User: What is the target, and where does the binder sit on it?

Expert: The target is a Rap1a immunity protein domain-containing protein from an unclassified Acinetobacter, possibly just one domain of it. The site is a mostly helical surface with adjoining loops. All structures and binding outcomes here are computed, not measured.

User: The binder is a nanobody, numbered sequentially rather than by an antibody scheme.

Target: MKIKLLFSSSFLLAIYSTIAFASDVEDIKPILSNNIHQRTLDERCDGHASYVMKLLKNRYNGESIAEQIELADEWSDPVYRDEIKRILSGFIYTLPIEHLESEIKYQALHTYIAAYRNCITRYS

Starting nanobody: QVQLVESGGGLVQAGGSLRLSCAASGFTLGIILMAWYRQAPGKEREWVAAIITAGGITKYADSVKGRFTISRDNAKNTVYLQMNSLKPEDTAVYYCYVETWDDYWGQGTQVTVSA

A model of the two together, with the target as the first chain:
């Protein structure tokens, strides 16, 4: 908490967006646990896939797997914490680092789609 | 083509309320978060509030907590900022921000709070 207050407002949003994902993940659970409707499933899996894509973006921004695993520990749901850690070690950090912007964006799109489809399959 | 269409700005007396809207369209990747920033004359752009797609988690700058509420209509990809108990210090151009793989900024909408 106090460490977050040491950074400037613009820089803090970039850092707080990453930390906010980790710090406020508890508010995600009511949405992620809702299995009542196809639209709810689509929204849950969009959120999950967007978060997995953020993990890849963080890797390109220089975050190590250890740093991201520590942030994942802030999720209150232990099942989801373990899932995120598996995604980091078994998927995100196994991908080749691309250097051309078009190849990076292609990789980002495929990361989103893979996470989305996996989520739909798991909870459908 | 990504487009951000902001609306809802204007002139209001102190203590009043305004609701800003930002409709996002044309994105090919998932939206990680949507946010509002503001910039007062002679000052740097500052973060105001954010809503994160995963779980709809909301975050606020200390200066607006309890007065401003960010929300999102996922079906419309539209983010809102409900601003209550407005103060002259809230006078600024308010910018919509959308994070996907890239960063997208709106053109801004003026909010002026008179004493």
């Amino acid at each position: 908490m106090k460490i977050k207050l040491l950074f400037s407002s613009s820089f803090l949003l970039a850092i707080y967006s990453t930390i906010a994902f980790a710090s406020d993940v508890e508010d995600i659970k009511p949405i992620l646990s809702n299995n009542i409707h196809q639209r709810t499933l689509d929204e849950r899996c969009d959120g999950h896939a967007s978060y997995v894509m953020k993990l890849l973006k963080n890797r390109y921004n220089g975050e190590s797997i250890a740093e991201q695993i520590e942030l994942a520990d802030e999720w209150s749901d232990p099942v989801y914490r373990d899932e995120i850690k598996r995604i980091l070690s078994g998927f995100i950090y196994t991908l080749p680092i691309e250097h051309l912007e078009s190849e990076i964006k292609y990789q980002a799109l495929h990361t989103y789609i893979a996470a989305y489809r996996n989520c739909i399959t798991r909870y459908s | 083509q990504v487009q951000l269409v902001e609306s809802g700005g204007g002139l209001v007396q102190a203590g009043g309320s305004l609701r800003l809207s930002c409709a996002a369209s044309g994105f090919t990747l998932g939206i990680i978060l949507m946010a509002w920033y503001r910039q007062a004359p002679g000052k740097e752009r500052e973060w105001v509030a954010a809503i994160i797609t995963a779980g709809g988690i909301t975050k606020y700058a200390d200066s607006v907590k309890g007065r401003f509420t960010i929300s999102r209509d996922n079906a419309k990809n539209t983010v809102y900022l409900q601003m209550n108990s407005l103060k002259p210090e809230d006078t600024a151009v308010y910018y919509c921000y959308v994070e996907t793989w890239d960063d997208y900024w709106g053109q801004g909408t003026q909010v002026t709070v008179s004493a």

Each step modifies the parent, the best design so far. Would Ile32Tyr/Thr53Ser/Gly55Trp make the binder better?

Expert: Probably not; it looks much worse. In the parent, CDR1's Ile32 rests against target Met53 and Lys54, while CDR2's Thr53 meets target Asp46 and Gly47, and Gly55 grazes target Ile31. The variant has no reliable pose. The added rings may crowd the interface, but no single substitution can be blamed.

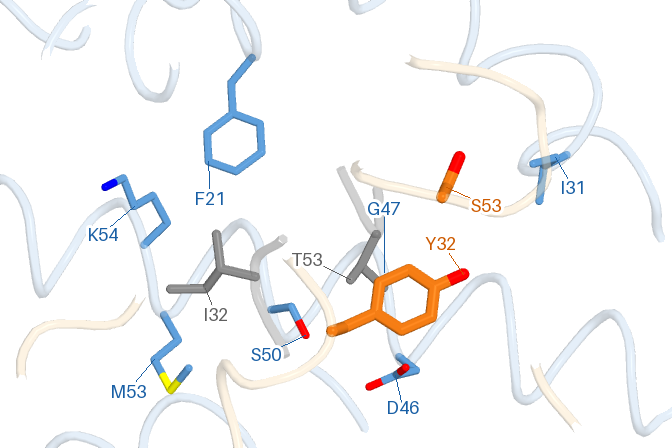
Ile32Tyr and Thr53Ser, overlaid on the parent's pose near target Gly47, Met53 and Lys54, with old side chains gray, new ones orange and target residues blue. The close-ups each come from a single predicted structure, whose polar contacts are dashed; only those that persist from model to model count as bonds in the text.

User: Does Ala54Pro favour or disfavour binding?

Expert: It is predicted to disfavour binding strongly. This CDR2 alanine touches target Gly47. Proline also reaches target His48, Tyr51, Trp75 and Tyr80, and the pose shifts. The wider contact does not explain the loss.

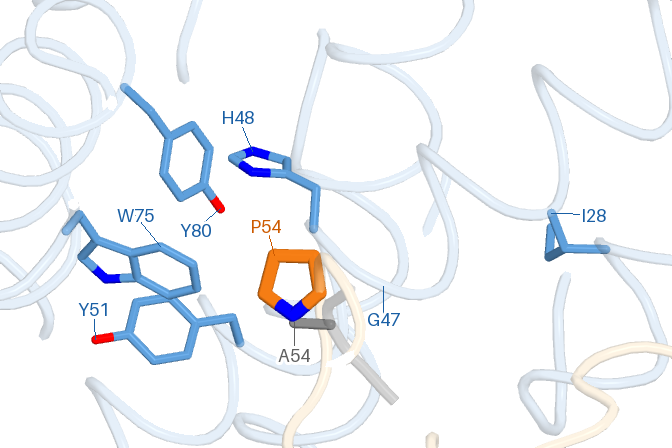
Ala54Pro beside target Gly47, His48, Tyr51, Trp75 and Tyr80.

User: What is the effect of Leu29Pro/Ala54Pro/Asp102Leu?

Expert: Negative, and heavily so in the prediction. The parent's Leu29, in CDR1, lies against target Met53 and Leu109, and CDR3's Asp102 pairs with target Lys105. The variant cannot be placed confidently. Losing that charge pair may hurt, though Ala54Pro already fares badly alone.

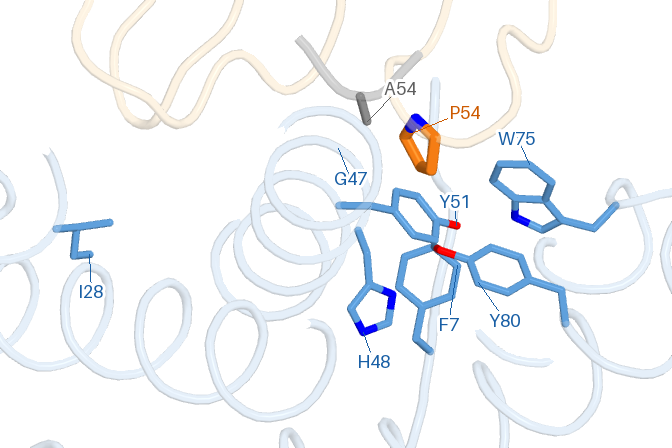
Ala54Pro near target Gly47, Tyr51 and Trp75.

User: Would Gly30Tyr count as affinity-maturing?

Expert: No, predicted affinity erodes sharply. Gly30, in CDR1, skims target Asp46, Ser50, Met53 and Tyr112, and tyrosine leaves no dependable pose. There may be no room for a ring, or the loop may need glycine's flexibility.

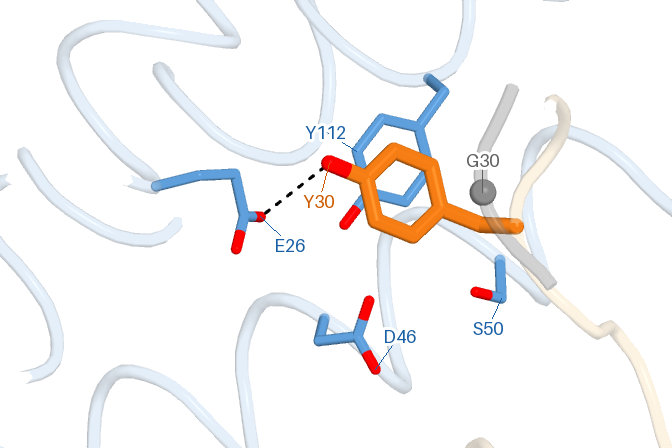
Gly30Tyr near target Asp46, Ser50 and Tyr112.

User: Would Trp101Val improve the binder?

Expert: Probably not; it looks far worse. CDR3's Trp101 nestles among target Met53, Leu56, Lys57, Tyr60, Ile104, Lys105 and Ala108. With valine, no convincing complex emerges. Presumably it is too small to fill a pocket that suits the broad indole ring.

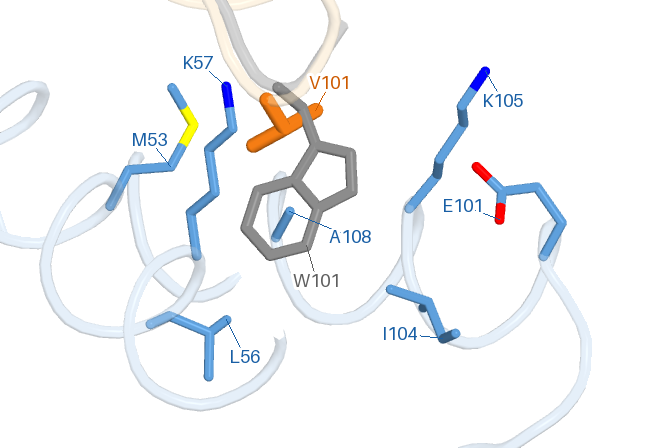
Trp101Val, overlaid on the parent's pose near target Met53, Leu56, Lys57 and Ile104.

User: Does Leu29Arg/Ile57Arg help or hinder binding?

Expert: It is predicted to hinder binding greatly. Both hydrophobic residues become long and positively charged: Leu29 by target Met53 and Leu109, and CDR2's Ile57 by target Asp24, Asp27 and Ile28. Those aspartates might seem to welcome arginine, but the pose becomes too uncertain to interpret. The starting design remains the parent.

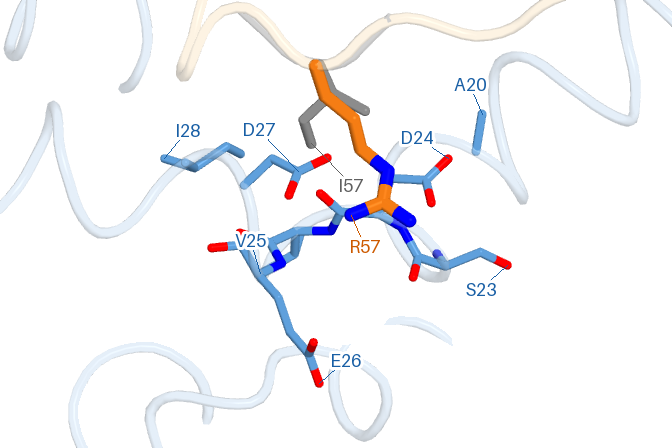
Ile57Arg, overlaid on the parent's pose near target Asp24, Asp27 and Ile28.

User: What is the effect of Leu33Glu?

Expert: Positive, by prediction. Neither side chain at this CDR1 position holds a steady target contact, so the benefit is probably indirect. The pose shifts: binder Ala54 now meets target Tyr51 and Trp75 as well as Gly47, and binder Ile57 moves onto Trp75. This variant becomes the parent.

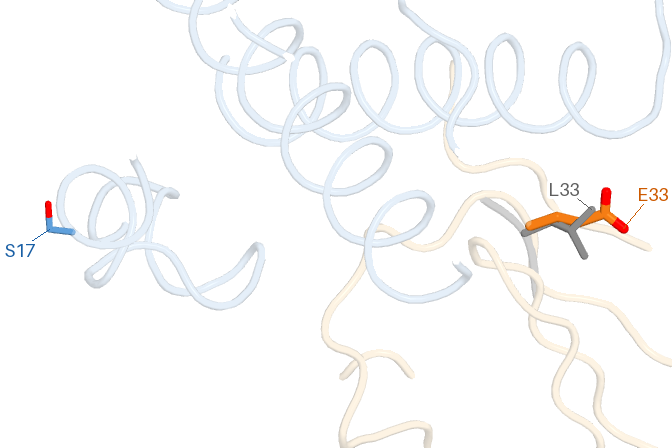
Leu33Glu with target Ser17.

User: Would Ala54Tyr/Ile57Leu/Asp103Tyr mature affinity?

Expert: No, computed affinity falls steeply. Tyr54 trades target Tyr51 for His48 and Tyr80, and Leu57 loses target Trp75. In CDR3, Asp103's salt bridge to target Lys57 becomes a hydrogen bond from neutral tyrosine. Any of these could contribute.

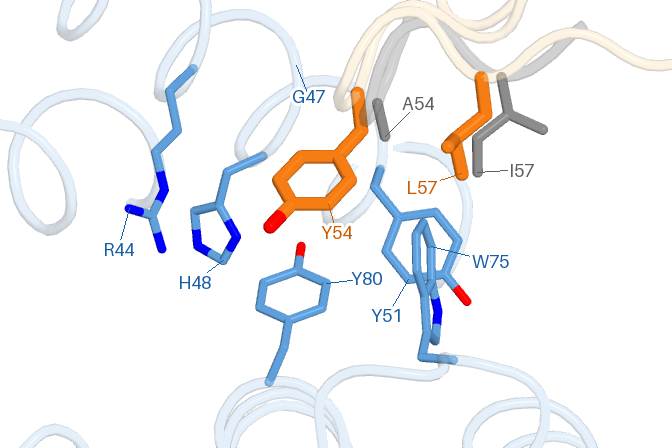
Ala54Tyr and Ile57Leu near target Gly47, His48, Trp75 and Tyr80.

User: Would Thr28Phe/Ala54Trp/Ile57Ala make a better binder?

Expert: Probably not; it looks worse. CDR1's Thr28 touches target Asp24 and shares a backbone hydrogen bond with target Val25; phenylalanine keeps neither. Ala57 loses target Trp75. Trp54 gains a hydrogen bond to target Tyr80, apparently without making up for the losses.

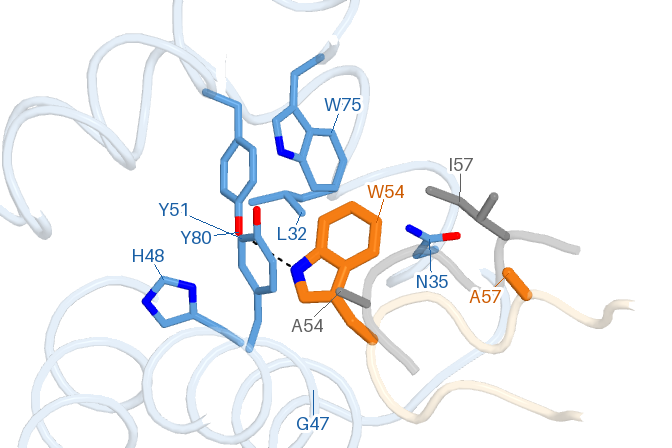
Ala54Trp and Ile57Ala near target His48, Trp75 and Tyr80.

User: Does Ala54Pro/Ile57Arg favour or disfavour binding?

Expert: It is predicted to favour binding. Pro54 keeps alanine's contacts and adds target Tyr80, while Arg57 lies against target Trp75, as isoleucine does. Binder Thr53 leaves target Asp46, meets Tyr51 and hydrogen-bonds to Gly47's backbone. Both substitutions appear in earlier losing designs, so the pairing or the Glu33 background may matter. Both carry forward.

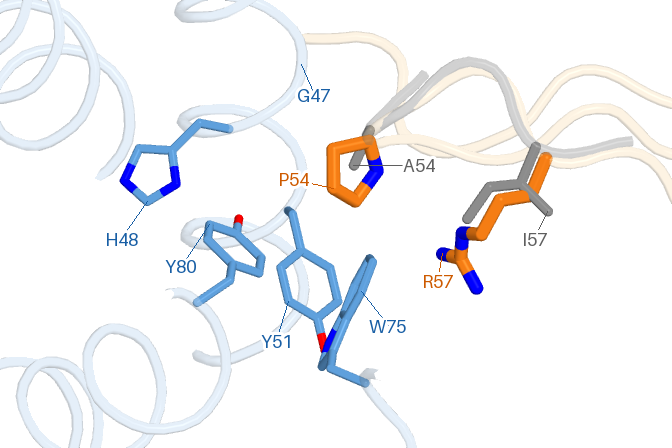
Ala54Pro and Ile57Arg beside target Gly47, Tyr51, Trp75 and Tyr80.

User: How does Phe27Tyr/Gly30Leu/Arg57Tyr affect binding?

Expert: Negatively, with a large predicted loss. In the parent, CDR1's Phe27 brushes target Asp24, Gly30 sits near target Ser50 and Met53, and Arg57 touches target Trp75. The variant has no trustworthy pose. Enlarging Gly30 is a suspect, given the tyrosine result, but is not isolated here.

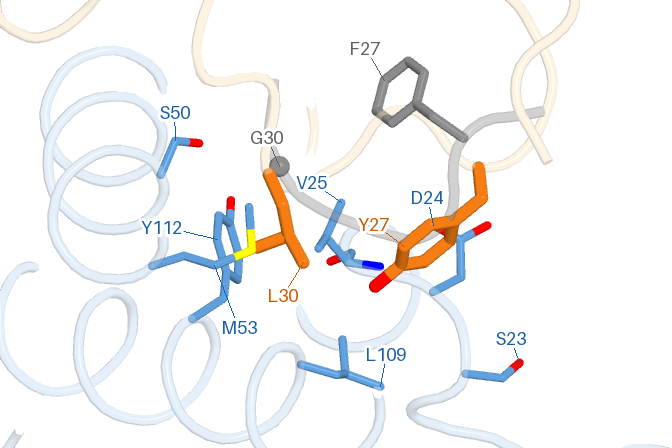
Gly30Leu and Phe27Tyr, overlaid on the parent's pose near target Asp24, Ser50 and Met53.

User: Is Thr53Phe an affinity-maturing substitution?

Expert: No, modelled affinity drops substantially. Threonine hydrogen-bonds to target Gly47's backbone and fits against target Ser50 and Tyr51. Phenylalanine only grazes Gly47 and Tyr51. It has no hydroxyl and is probably too bulky to sit so close to the helix.

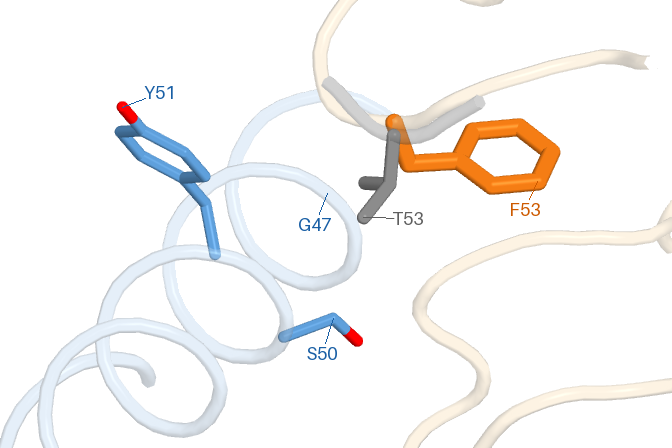
Thr53Phe beside target Gly47, Ser50 and Tyr51.

User: Would Met34Val/Ile52Leu make the binder better?

Expert: Probably not; it looks worse. Neither position, in CDR1 and CDR2 respectively, steadily touches the target before or after. Yet binder Thr28 loses its bond to target Val25, and binder Arg57 leaves target Trp75, suggesting an indirect effect on the loops.

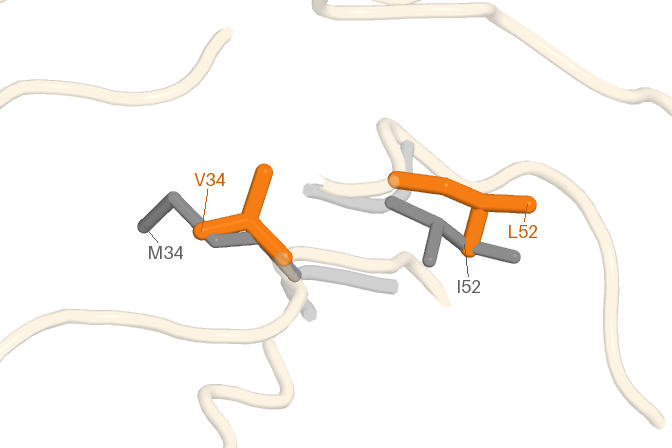
Met34Val and Ile52Leu, with no target residue close enough to draw.

User: Does Leu29Arg/Met34Val/Pro54Ala favour or disfavour binding?

Expert: The prediction is that it favours binding. Position 29 leaves target Met53 and Leu109, and its arginine forms a salt bridge with target Asp42, hydrogen-bonds to Tyr112 and touches Ile28. Val34 makes no steady contact, and Ala54 keeps target Gly47 and Trp75.

Binder Gly30 and Arg57 gain hydrogen bonds to target Asp46 and Glu74, respectively, while binder Thr28, Ile31 and Thr53 lose earlier ones. Arg29's polar partners are a plausible source of the gain, but the credit is shared, and all three substitutions enter the parent.

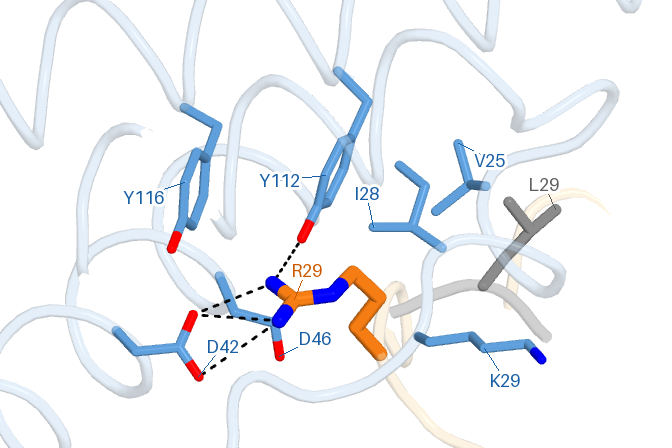
Leu29Arg near target Ile28, Asp42 and Tyr112, with the old binder overlaid on the new pose.

User: What is the effect of Arg57Ile?

Expert: Neutral, as predicted. Arginine makes a salt bridge with target Glu74 and a hydrogen bond to its backbone, while isoleucine keeps only the contact with target Trp75. The polar links seem to add little, perhaps because water competes for them. The parent keeps Arg57.

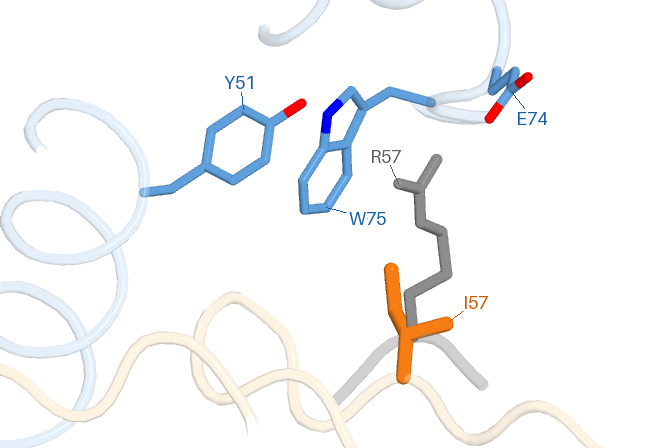
Arg57Ile beside target Glu74 and Trp75.

User: Would Val34Met/Ile52Glu/Arg57Phe mature affinity?

Expert: No, predicted affinity stays about flat. Met34 makes no steady contact, position 52 grazes target Trp75 instead of Tyr51, and Phe57 loses target Glu74 and Trp75. Binder Ile31 regains a backbone hydrogen bond to target Ser50, which may compensate. The parent stays.

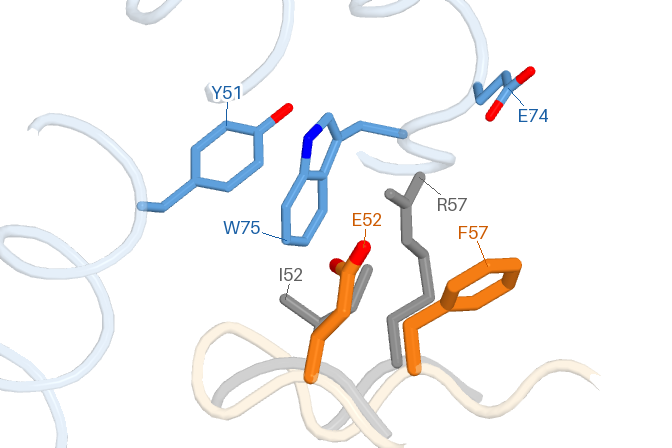
Arg57Phe and Ile52Glu near target Tyr51, Glu74 and Trp75.

User: Which design comes out best, and what does this target want?

Expert: The best carries Leu29Arg/Leu33Glu/Met34Val/Ile57Arg. It is predicted to bind far better than the start, with a confidently modelled interface.

Final nanobody: QVQLVESGGGLVQAGGSLRLSCAASGFTRGIIEVAWYRQAPGKEREWVAAIITAGGRTKYADSVKGRFTISRDNAKNTVYLQMNSLKPEDTAVYYCYVETWDDYWGQGTQVTVSA

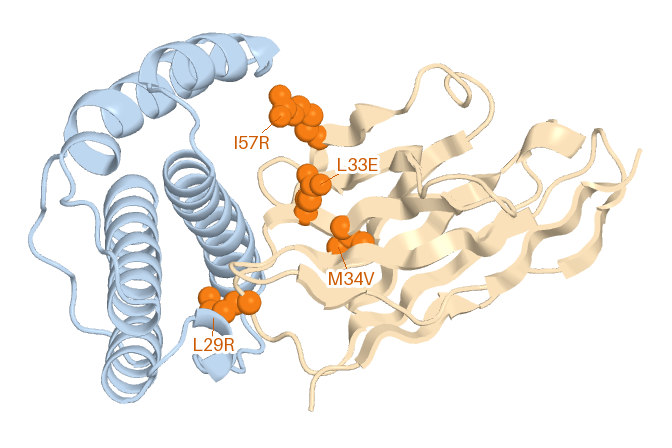
The final complex, with the target pale blue, the binder pale orange and side chains that differ from the start as orange spheres.

The predictions favour a large aromatic anchor, binder Trp101, in the pocket around target Met53, Leu56 and Ile104. Around it, binder Glu99, Asp102 and Asp103 pair with target Lys54, Lys57 and Lys105, though none is tested alone. Binder Ile32 adds hydrophobic contact with target Met53.

Along the helix bearing target Gly47 and Ser50, they favour compact binder residues: glycine at 30, threonine at 53, and alanine or, in some backgrounds, proline at 54. Glu33 appears to help indirectly. Arg29 suits target Asp42 and Tyr112 in the final pose, and position 57 accepts arginine or isoleucine against target Trp75.

The predictions argue against shrinking Trp101, putting aromatic rings at binder positions 30 or 53, and assuming that more contacts mean tighter binding.